User: The target is a group II truncated hemoglobin.

Target sequence: MSEATASTPQSLYDLLGGEPEATNQIRDIVEAFYDVMDSDENAKTIRLMHPKDLTSSREKLFMFLTGWTGGPQLYIERYGHPFLRRRHLPFKIGEEERDQWIYCMTKGMLHLKMEEAKIKALLNALYPIADFMRNQ

Starting minibinder sequence: MLNYMEALRLSANNPEAFKIMKKLMIYMDKMQAKIEKAEKKSPKEAERLKAEMAKGQKKYIKLIEKALKSN

Backbone model:
């Protein structure tokens, strides 16, 4: 792999194959993410912060990630500005909660057998955002 | 000019840009709180604050773009 290719800015959405393949992949990632959160005891803390029914959470994350990765701005069109930190203020978000969130994302993507390079690219971009949600 | 989501994504792995992005996120939260308070008393003031928030967002995104080009 050339250094020029590695340094070329491109959207994560394009990395996932662009429309419609990337959108389908993002939905699969979100479903796997929440399936892990719903069933894995290592994610119990963040699971308890979510409603019993995860349907709305699944759709909101799908819409957010689709736009955030560079695809259609589904979240903003439906809900407006995400105000991520403000939405998380009612919860105690510390290092454990950040790590469980990243764990669910990682395990979900591994379950989907996604290419390691794609998993790393997504996690590298997600981690600073997830970390900034900490209020502890 | 980048939109908000592009700025969030592209800044995540650029330390200088992400420092500015964190300030933008805090700014938006503060402005939203002011807007919600104003909506209870003065719709005209709330409208002014919404316009101010949008202008501030554009200013921060331009700074993020500059940081991304510098690094």
């Amino acid at each position: 792999m050339s250094e020029a290719t590695a340094s070329t800015p491109q959207s994560l959405y394009d990395l996932l194959g662009g429309e419609p393949e990337a959108t389908n992949q993002i939905r699969d990632i979100v479903e796997a993410f929440y399936d892990v959160m719903d069933s894995d005891e290592n994610a119990k803390t963040i699971r308890l912060m979510h409603p019993k029914d995860l349907t709305s959470s699944r759709e909101k994350l799908f819409m957010f990630l689709t736009g955030w990765t560079g695809g259609p701005q589904l979240y903003i069109e439906r809900y407006g500005h995400p105000f991520l930190r403000r939405r998380h203020l009612p919860f105690k978000i510390g290092e454990e909660e950040r790590d469980q969130w990243i764990y669910c994302m990682t395990k979900g993507m591994l379950h989907l057998k996604m290419e390691e390079a794609k998993i790393k690219a997504l996690l590298n971009a997600l981690y600073p955002i997830a970390d900034f949600m900490r209020n502890q | 000019m980048l939109n908000y989501m592009e700025a969030l994504r592209l800044s995540a792995n650029n330390p200088e840009a992400f420092k500015i992005m964190k300030k933008l996120m805090i700014y938006m939260d503060k402005m939203q709180a002011k807007i919600e308070k104003a909506e209870k008393k003065s719709p005209k003031e709330a409208e002014r604050l919404k316009a101010e928030m949008a202008k501030g967002q554009k200013k921060y995104i331009k700074l993020i773009e500059k940081a991304l080009k510098s690094n």

Reply: All structures and binding outcomes discussed here are computed predictions, not laboratory measurements.

User: With the starting design as the template, what does the replacement Y4N do in the binder's first helix?

Reply: Binder Y4 rests against H81 and P82 in a loop of the target. The mutant is a poorer predicted binder, so the template stays as it is. No reliable bound arrangement emerges, which leaves the contacts of N4 unknown. A small, polar asparagine probably cannot cover the histidine and proline rings as tyrosine does.

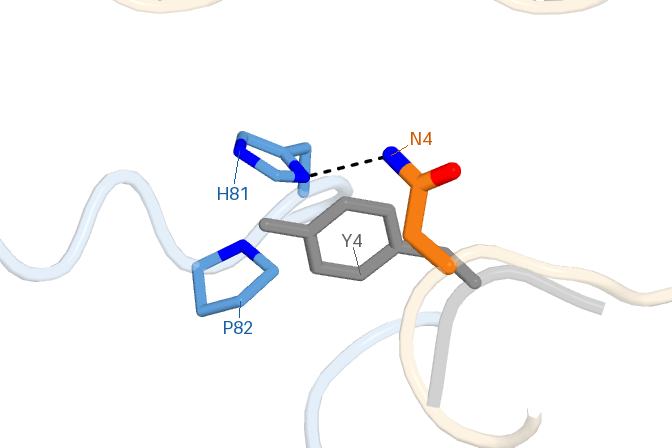
Binder replacement Y4N beside target H81 and P82, with the old side chain in gray, the new one in orange and target residues in blue. Each close-up shows one of several predicted models, with close polar atoms joined by dashes; the text counts only contacts that most of the models share.

User: What about D29Q, in the binder's second helix?

Reply: Binder D29 lies against target R86 and forms a hydrogen bond to its backbone. Glutamine here makes a much poorer predicted binder, and the template keeps D29. The mutant cannot be placed on the target with confidence. Glutamine is longer and uncharged, so it may both misalign the hydrogen bond and lose the attraction to the arginine.

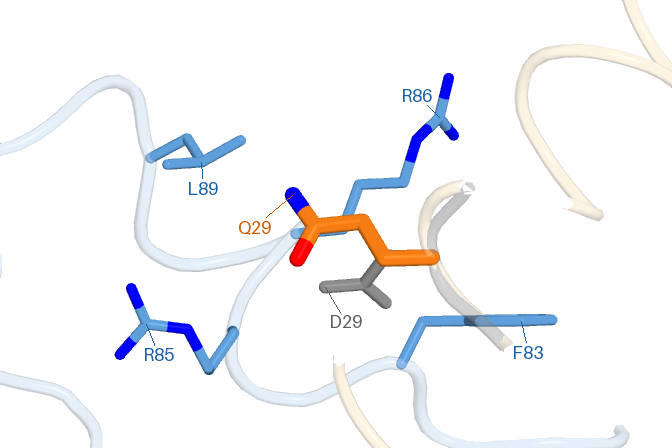
D29Q overlaid on the template's pose, with target F83, R85, R86 and L89.

User: Back at binder Y4, which touches target H81 and P82, how does Y4L fare?

Reply: It is a far poorer predicted binder than the template and is set aside. Its position on the target is too uncertain to assign contacts. Leucine is hydrophobic but branched, which suggests that this loop favors the reach and flat face of an aromatic ring over nonpolar character alone.

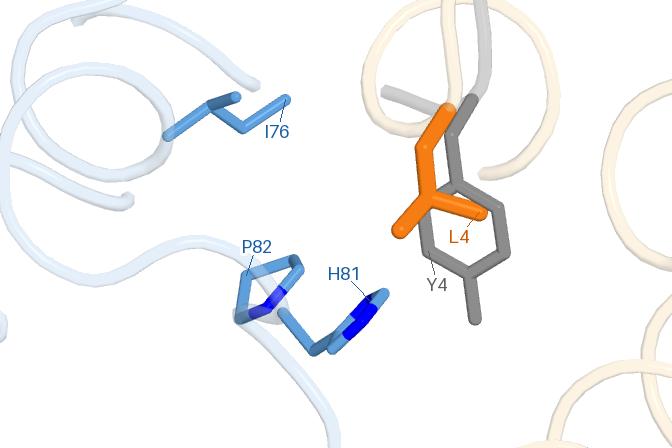
Y4L with target I76, H81 and P82.

User: What happens with R9Y in the first helix?

Reply: Binder R9 stretches along target S11, L12, W68 and T69, hydrogen bonding to the backbone of W68 and T69. The mutant is a comparable predicted binder, so the template retains R9. Y9 touches target L12, W68 and A125 without those hydrogen bonds, while binder N13 gains one to the backbone of target N124. The broad ring and that new bond may together offset what is lost.

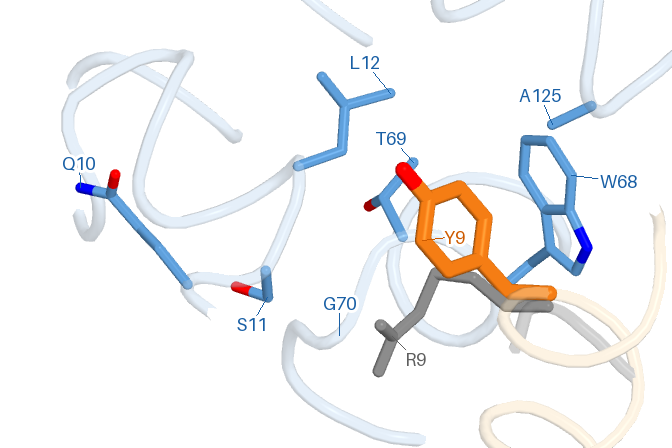
R9Y among target S11, L12, W68, T69 and A125.

User: Binder N3 sits in a loop and only grazes target Q73. What does N3Y do?

Reply: The result is neither a better nor a poorer predicted binder, and the template is unchanged. Y3 makes no lasting contact with the target. The position seems too peripheral for the larger side chain to find a partner.

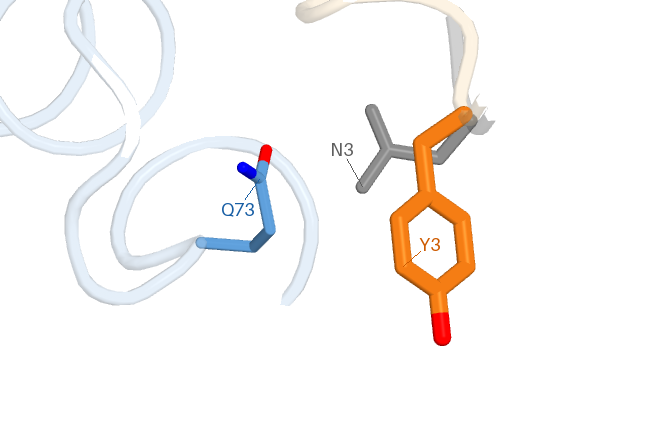
N3Y with target Q73.

User: And A12T, farther along the first helix?

Reply: Binder A12 touches only A125, in a target helix. This mutant is a better predicted binder and becomes the template. T12 keeps that contact and also reaches target P128 and I129. Threonine's small branch probably fills space that alanine leaves open, extending the fit over a nonpolar stretch of the helix.

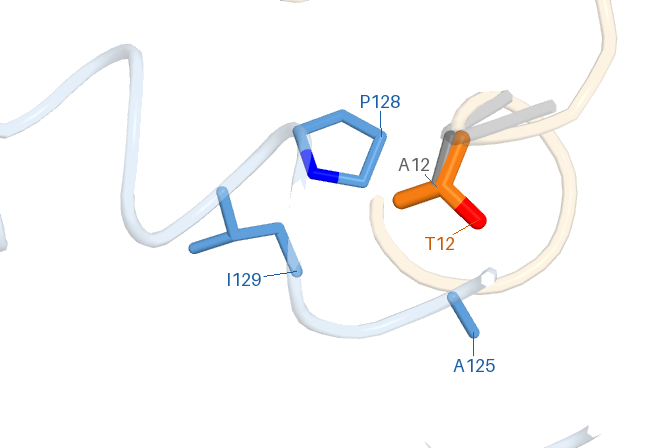
A12T with target A125, P128 and I129.

User: With T12 in place, what is the effect of R9I?

Reply: Binder R9 still meets target S11, L12, W68 and T69, with its hydrogen bonds to the backbone. Isoleucine gives a much poorer predicted binder, so R9 stays. The modelling finds no dependable binding mode. Arginine and tyrosine both offer a long side chain with a flat group, and short, branched isoleucine may be unable to span the same surface.

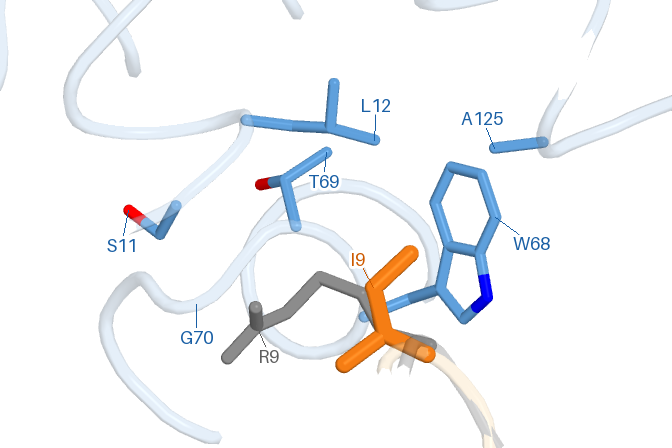
R9I among target S11, L12, W68, T69, G70 and A125.

User: In the second helix, binder M25 leans on target F132. How does M25D compare?

Reply: As a predicted binder it is about level with the template, which keeps M25. D25 still touches target F132, although binder I26 loses its contact with that ring. A charge beside phenylalanine would usually be unwelcome, and the contacts do not explain why it is tolerated. Methionine itself appears dispensable here.

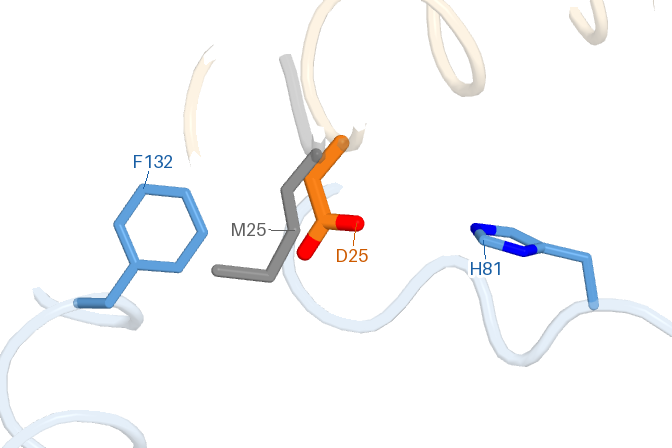
M25D with target H81 and F132.

User: What does F18W do in the same helix?

Reply: In this template, binder F18 contacts target P128. Tryptophan yields a better predicted binder, so the template now carries both T12 and W18. The new side chain spreads across target P128, I129 and F132. Its larger ring system likely buries more of this hydrophobic face, bridging neighboring turns of the target helix.

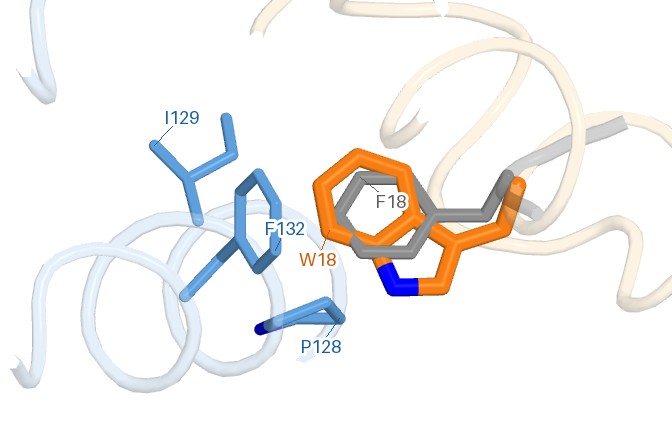
F18W with target P128, I129 and F132.

User: Binder Y4 still lies on target H81 and P82. What comes of Y4I?

Reply: The mutant is a poorer predicted binder and is not carried forward. I4 touches target I76 and H81 but leaves P82. Elsewhere, binder M5 picks up target Y75 and binder L8 picks up target F64, while binder R9 loses target S11 and binder M53 loses target F83. The interface seems to shift without making up for the missing ring, consistent with the other replacements of Y4.

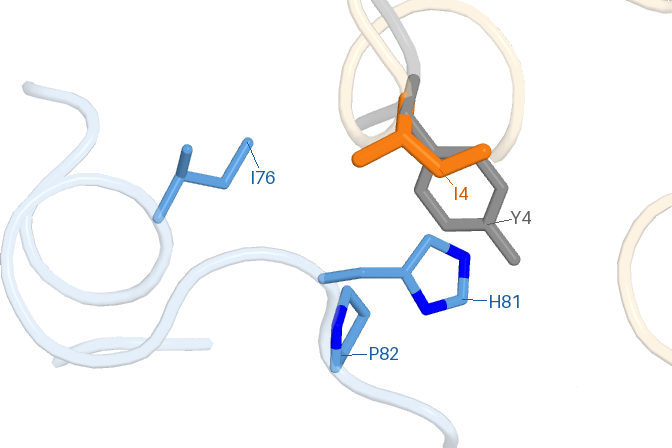
Y4I with target I76, H81 and P82.

User: How about E36Y, farther down the second helix?

Reply: Binder E36 forms a salt bridge with target R86. Replacing it produces a poorer predicted binder, and the template keeps glutamate. Y36 has no persistent contact with the target. Tyrosine can stack against arginine in principle, but here the charge pairing is apparently lost with nothing in return.

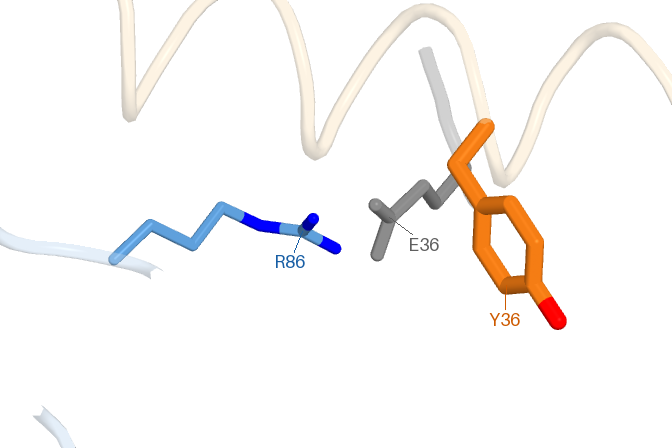
E36Y with target R86.

User: Binder K69, in the third helix, has no stable contact with the target. What does K69T change?

Reply: The mutant is an essentially equivalent predicted binder, and K69 remains in the template. T69 does not engage the target either. Losing length and positive charge probably matters little because the position lies outside the interface.

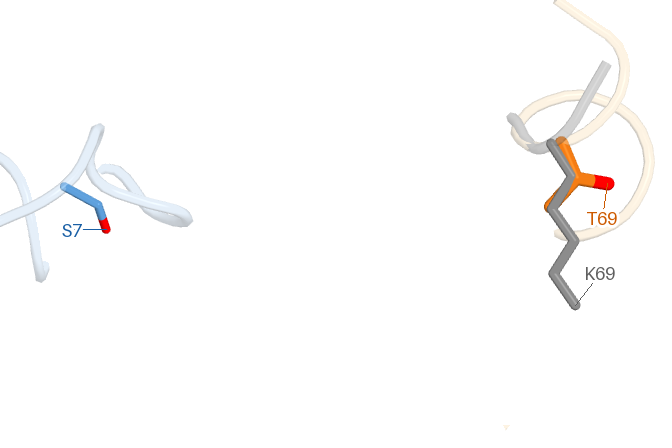
K69T with target S7.

User: What about D29W, where the binder's aspartate touches target R86 and hydrogen bonds to its backbone?

Reply: That is a far poorer predicted binder, leaving the template as it is. No trustworthy complex is predicted. Tryptophan removes the carboxylate and may crowd the site. Since glutamine also fares badly, the likeliest shared cause is the loss of a short, negatively charged side chain at target R86.

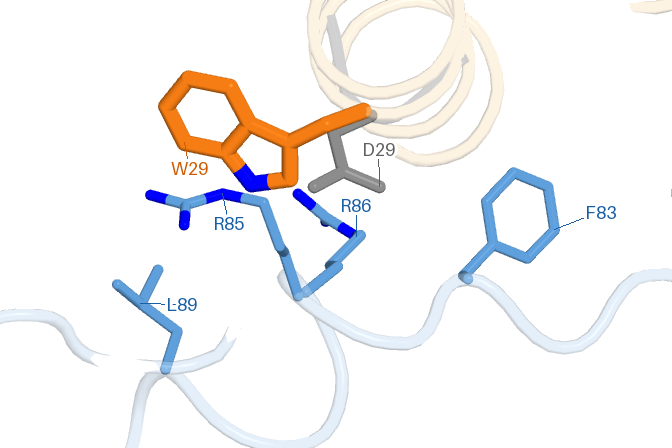
D29W overlaid on the template's pose, with target F83, R85, R86 and L89.

User: Binder W18 covers target P128, I129 and F132. How does W18L turn out?

Reply: Leucine makes it a much poorer predicted binder, so W18 is retained. L18 reaches only target P128, while binder M25 gains a contact with target L84. Reduced coverage of the helix is the probable cause. Phenylalanine also reaches only P128 and ranks below tryptophan in its own comparison, supporting the value of a large ring surface.

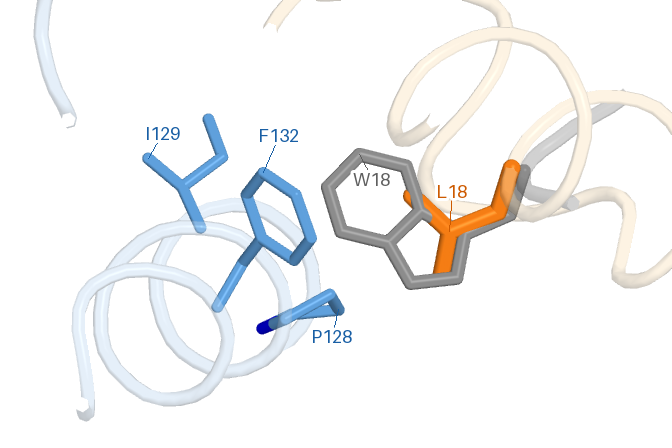
W18L with target P128, I129 and F132.

User: What happens with E6D in the first helix?

Reply: Binder E6 makes no consistent contact with the target. The mutant is a better predicted binder, and D6 joins T12 and W18 in the template. D6 only brushes target G70, so the contacts do not really explain the gain. The shorter side chain might position the same charge more favorably, but that is conjecture.

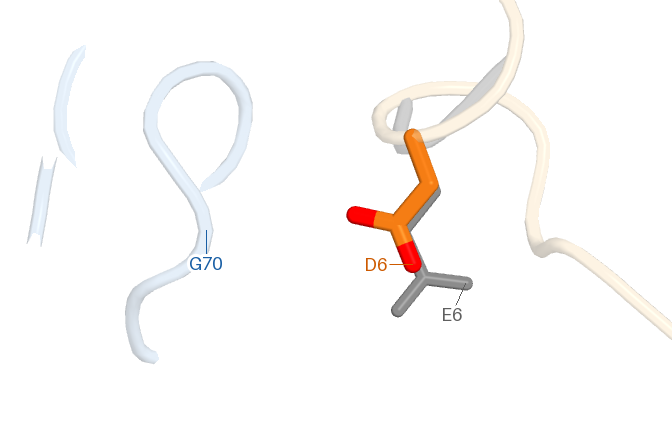
E6D with target G70.

User: On this template, what does Y4N do?

Reply: Binder Y4 continues to rest on target H81 and P82. Here the mutant is a far poorer predicted binder, and tyrosine stays. Once again, the design with N4 has no well-defined placement on the target. The gains elsewhere apparently do not relieve the need for a ring against this loop.

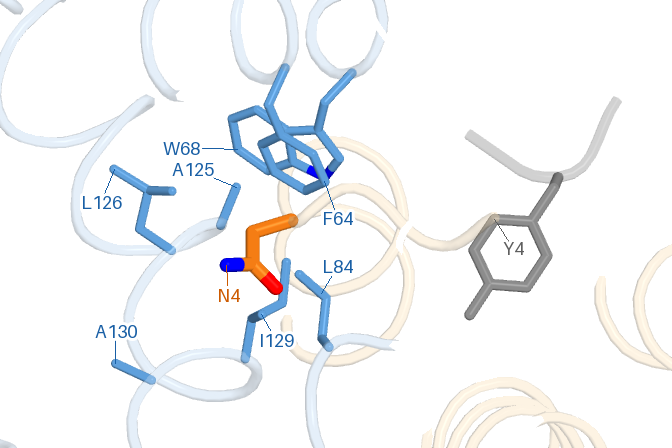
Y4N overlaid on the template's pose, with target residues including F64, W68, L84 and I129.

User: In the second helix, binder Q32 touches target F83 and R86. What is the result of Q32Y?

Reply: It is a poorer predicted binder, so the template holds on to Q32. Y32 touches the same target residues, and the contacts alone do not account for the decline. A rigid ring may fit less comfortably between them than flexible glutamine does.

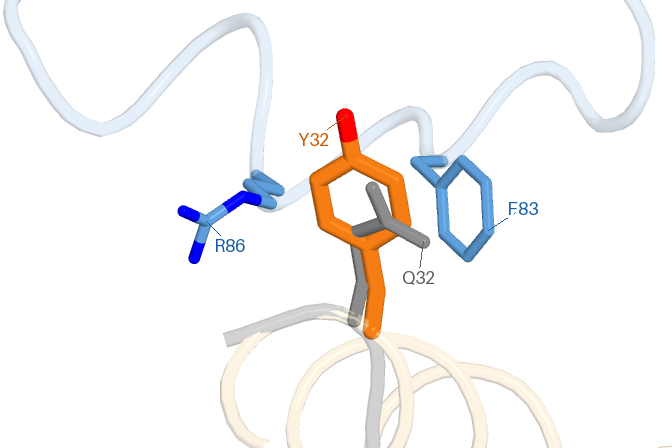
Q32Y with target F83 and R86.

User: How does R9K compare with the template?

Reply: Binder R9 contacts target S11, L12, W68 and T69, now with a hydrogen bond to the backbone of W68. Lysine gives a much poorer predicted binder and is not adopted. Its bound arrangement is unresolved. Positive charge seems insufficient: neutral tyrosine is tolerated, whereas lysine and isoleucine are not. A broad, flat group at the end of a long side chain may be what counts.

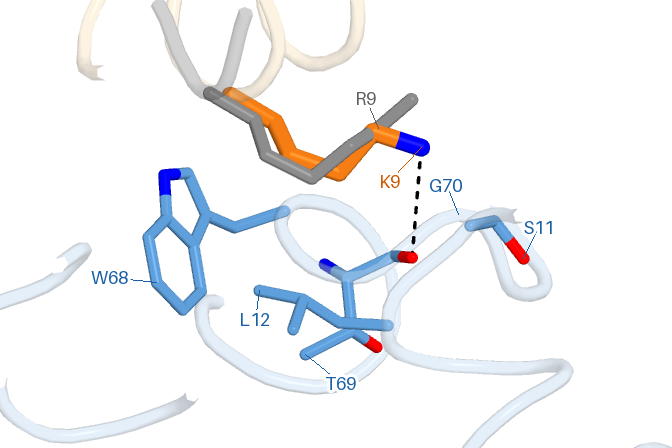
R9K among target S11, L12, W68, T69 and G70.

User: And K22V, in the second helix?

Reply: Binder K22 lies against target F132. With valine, the design is a far poorer predicted binder, and the template keeps lysine. V22 still touches that ring, so the contacts leave the large drop unexplained. Valine may cover it less well than lysine's long carbon chain, and its branching near the backbone is less favorable in a helix.

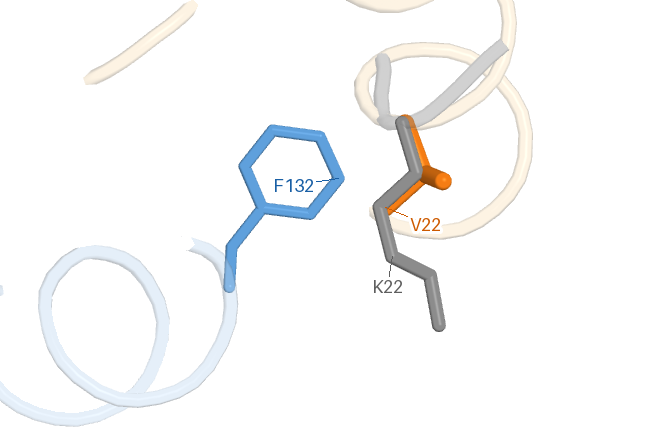
K22V with target F132.

User: Which design ranks best overall?

Reply: The template carrying E6D, A12T and F18W does. It is a far better predicted binder than the starting design, and its interface is modelled with confidence.

Its sequence: MLNYMDALRLSTNNPEAWKIMKKLMIYMDKMQAKIEKAEKKSPKEAERLKAEMAKGQKKYIKLIEKALKSN

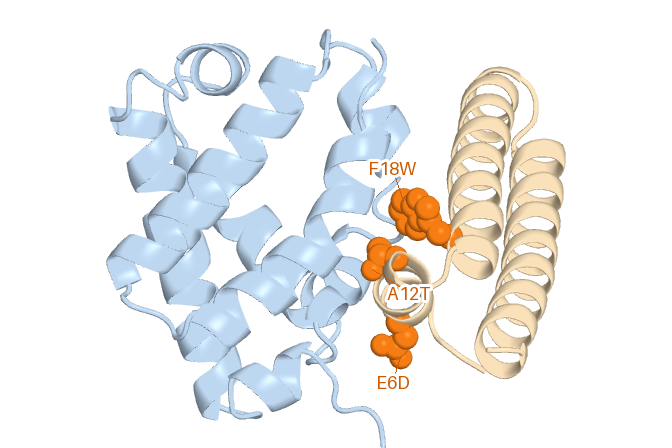
The whole final complex, with the target in pale blue, the binder in pale orange and the side chains that differ from the start as orange spheres.

User: What does this target want from a binder?

Reply: On the binder's first helix, the predictions favor tyrosine at position 4 against target H81 and P82, and a long side chain with a flat group, arginine or tyrosine, at position 9 near target L12 and W68. Binder M5 and L8 add nonpolar contacts around target W68, though no mutant tests them. Threonine is favored over alanine at position 12, beside target P128 and I129, and aspartate over glutamate at position 6, for unclear reasons.

On the second helix, they favor tryptophan at position 18 across target P128, I129 and F132, with binder K22 also against F132. Around target R86, they favor binder D29 for its backbone hydrogen bond, E36 for its salt bridge and Q32 as a flexible neighbor. Binder positions 3, 25 and 69 each tolerate the one replacement tried.

For predicted binding, the changes to avoid are trading the binder's rings at 4 and 18 for smaller side chains, placing isoleucine or lysine at 9, valine at 22 or tyrosine at 32, and removing the acidic groups that face target R86.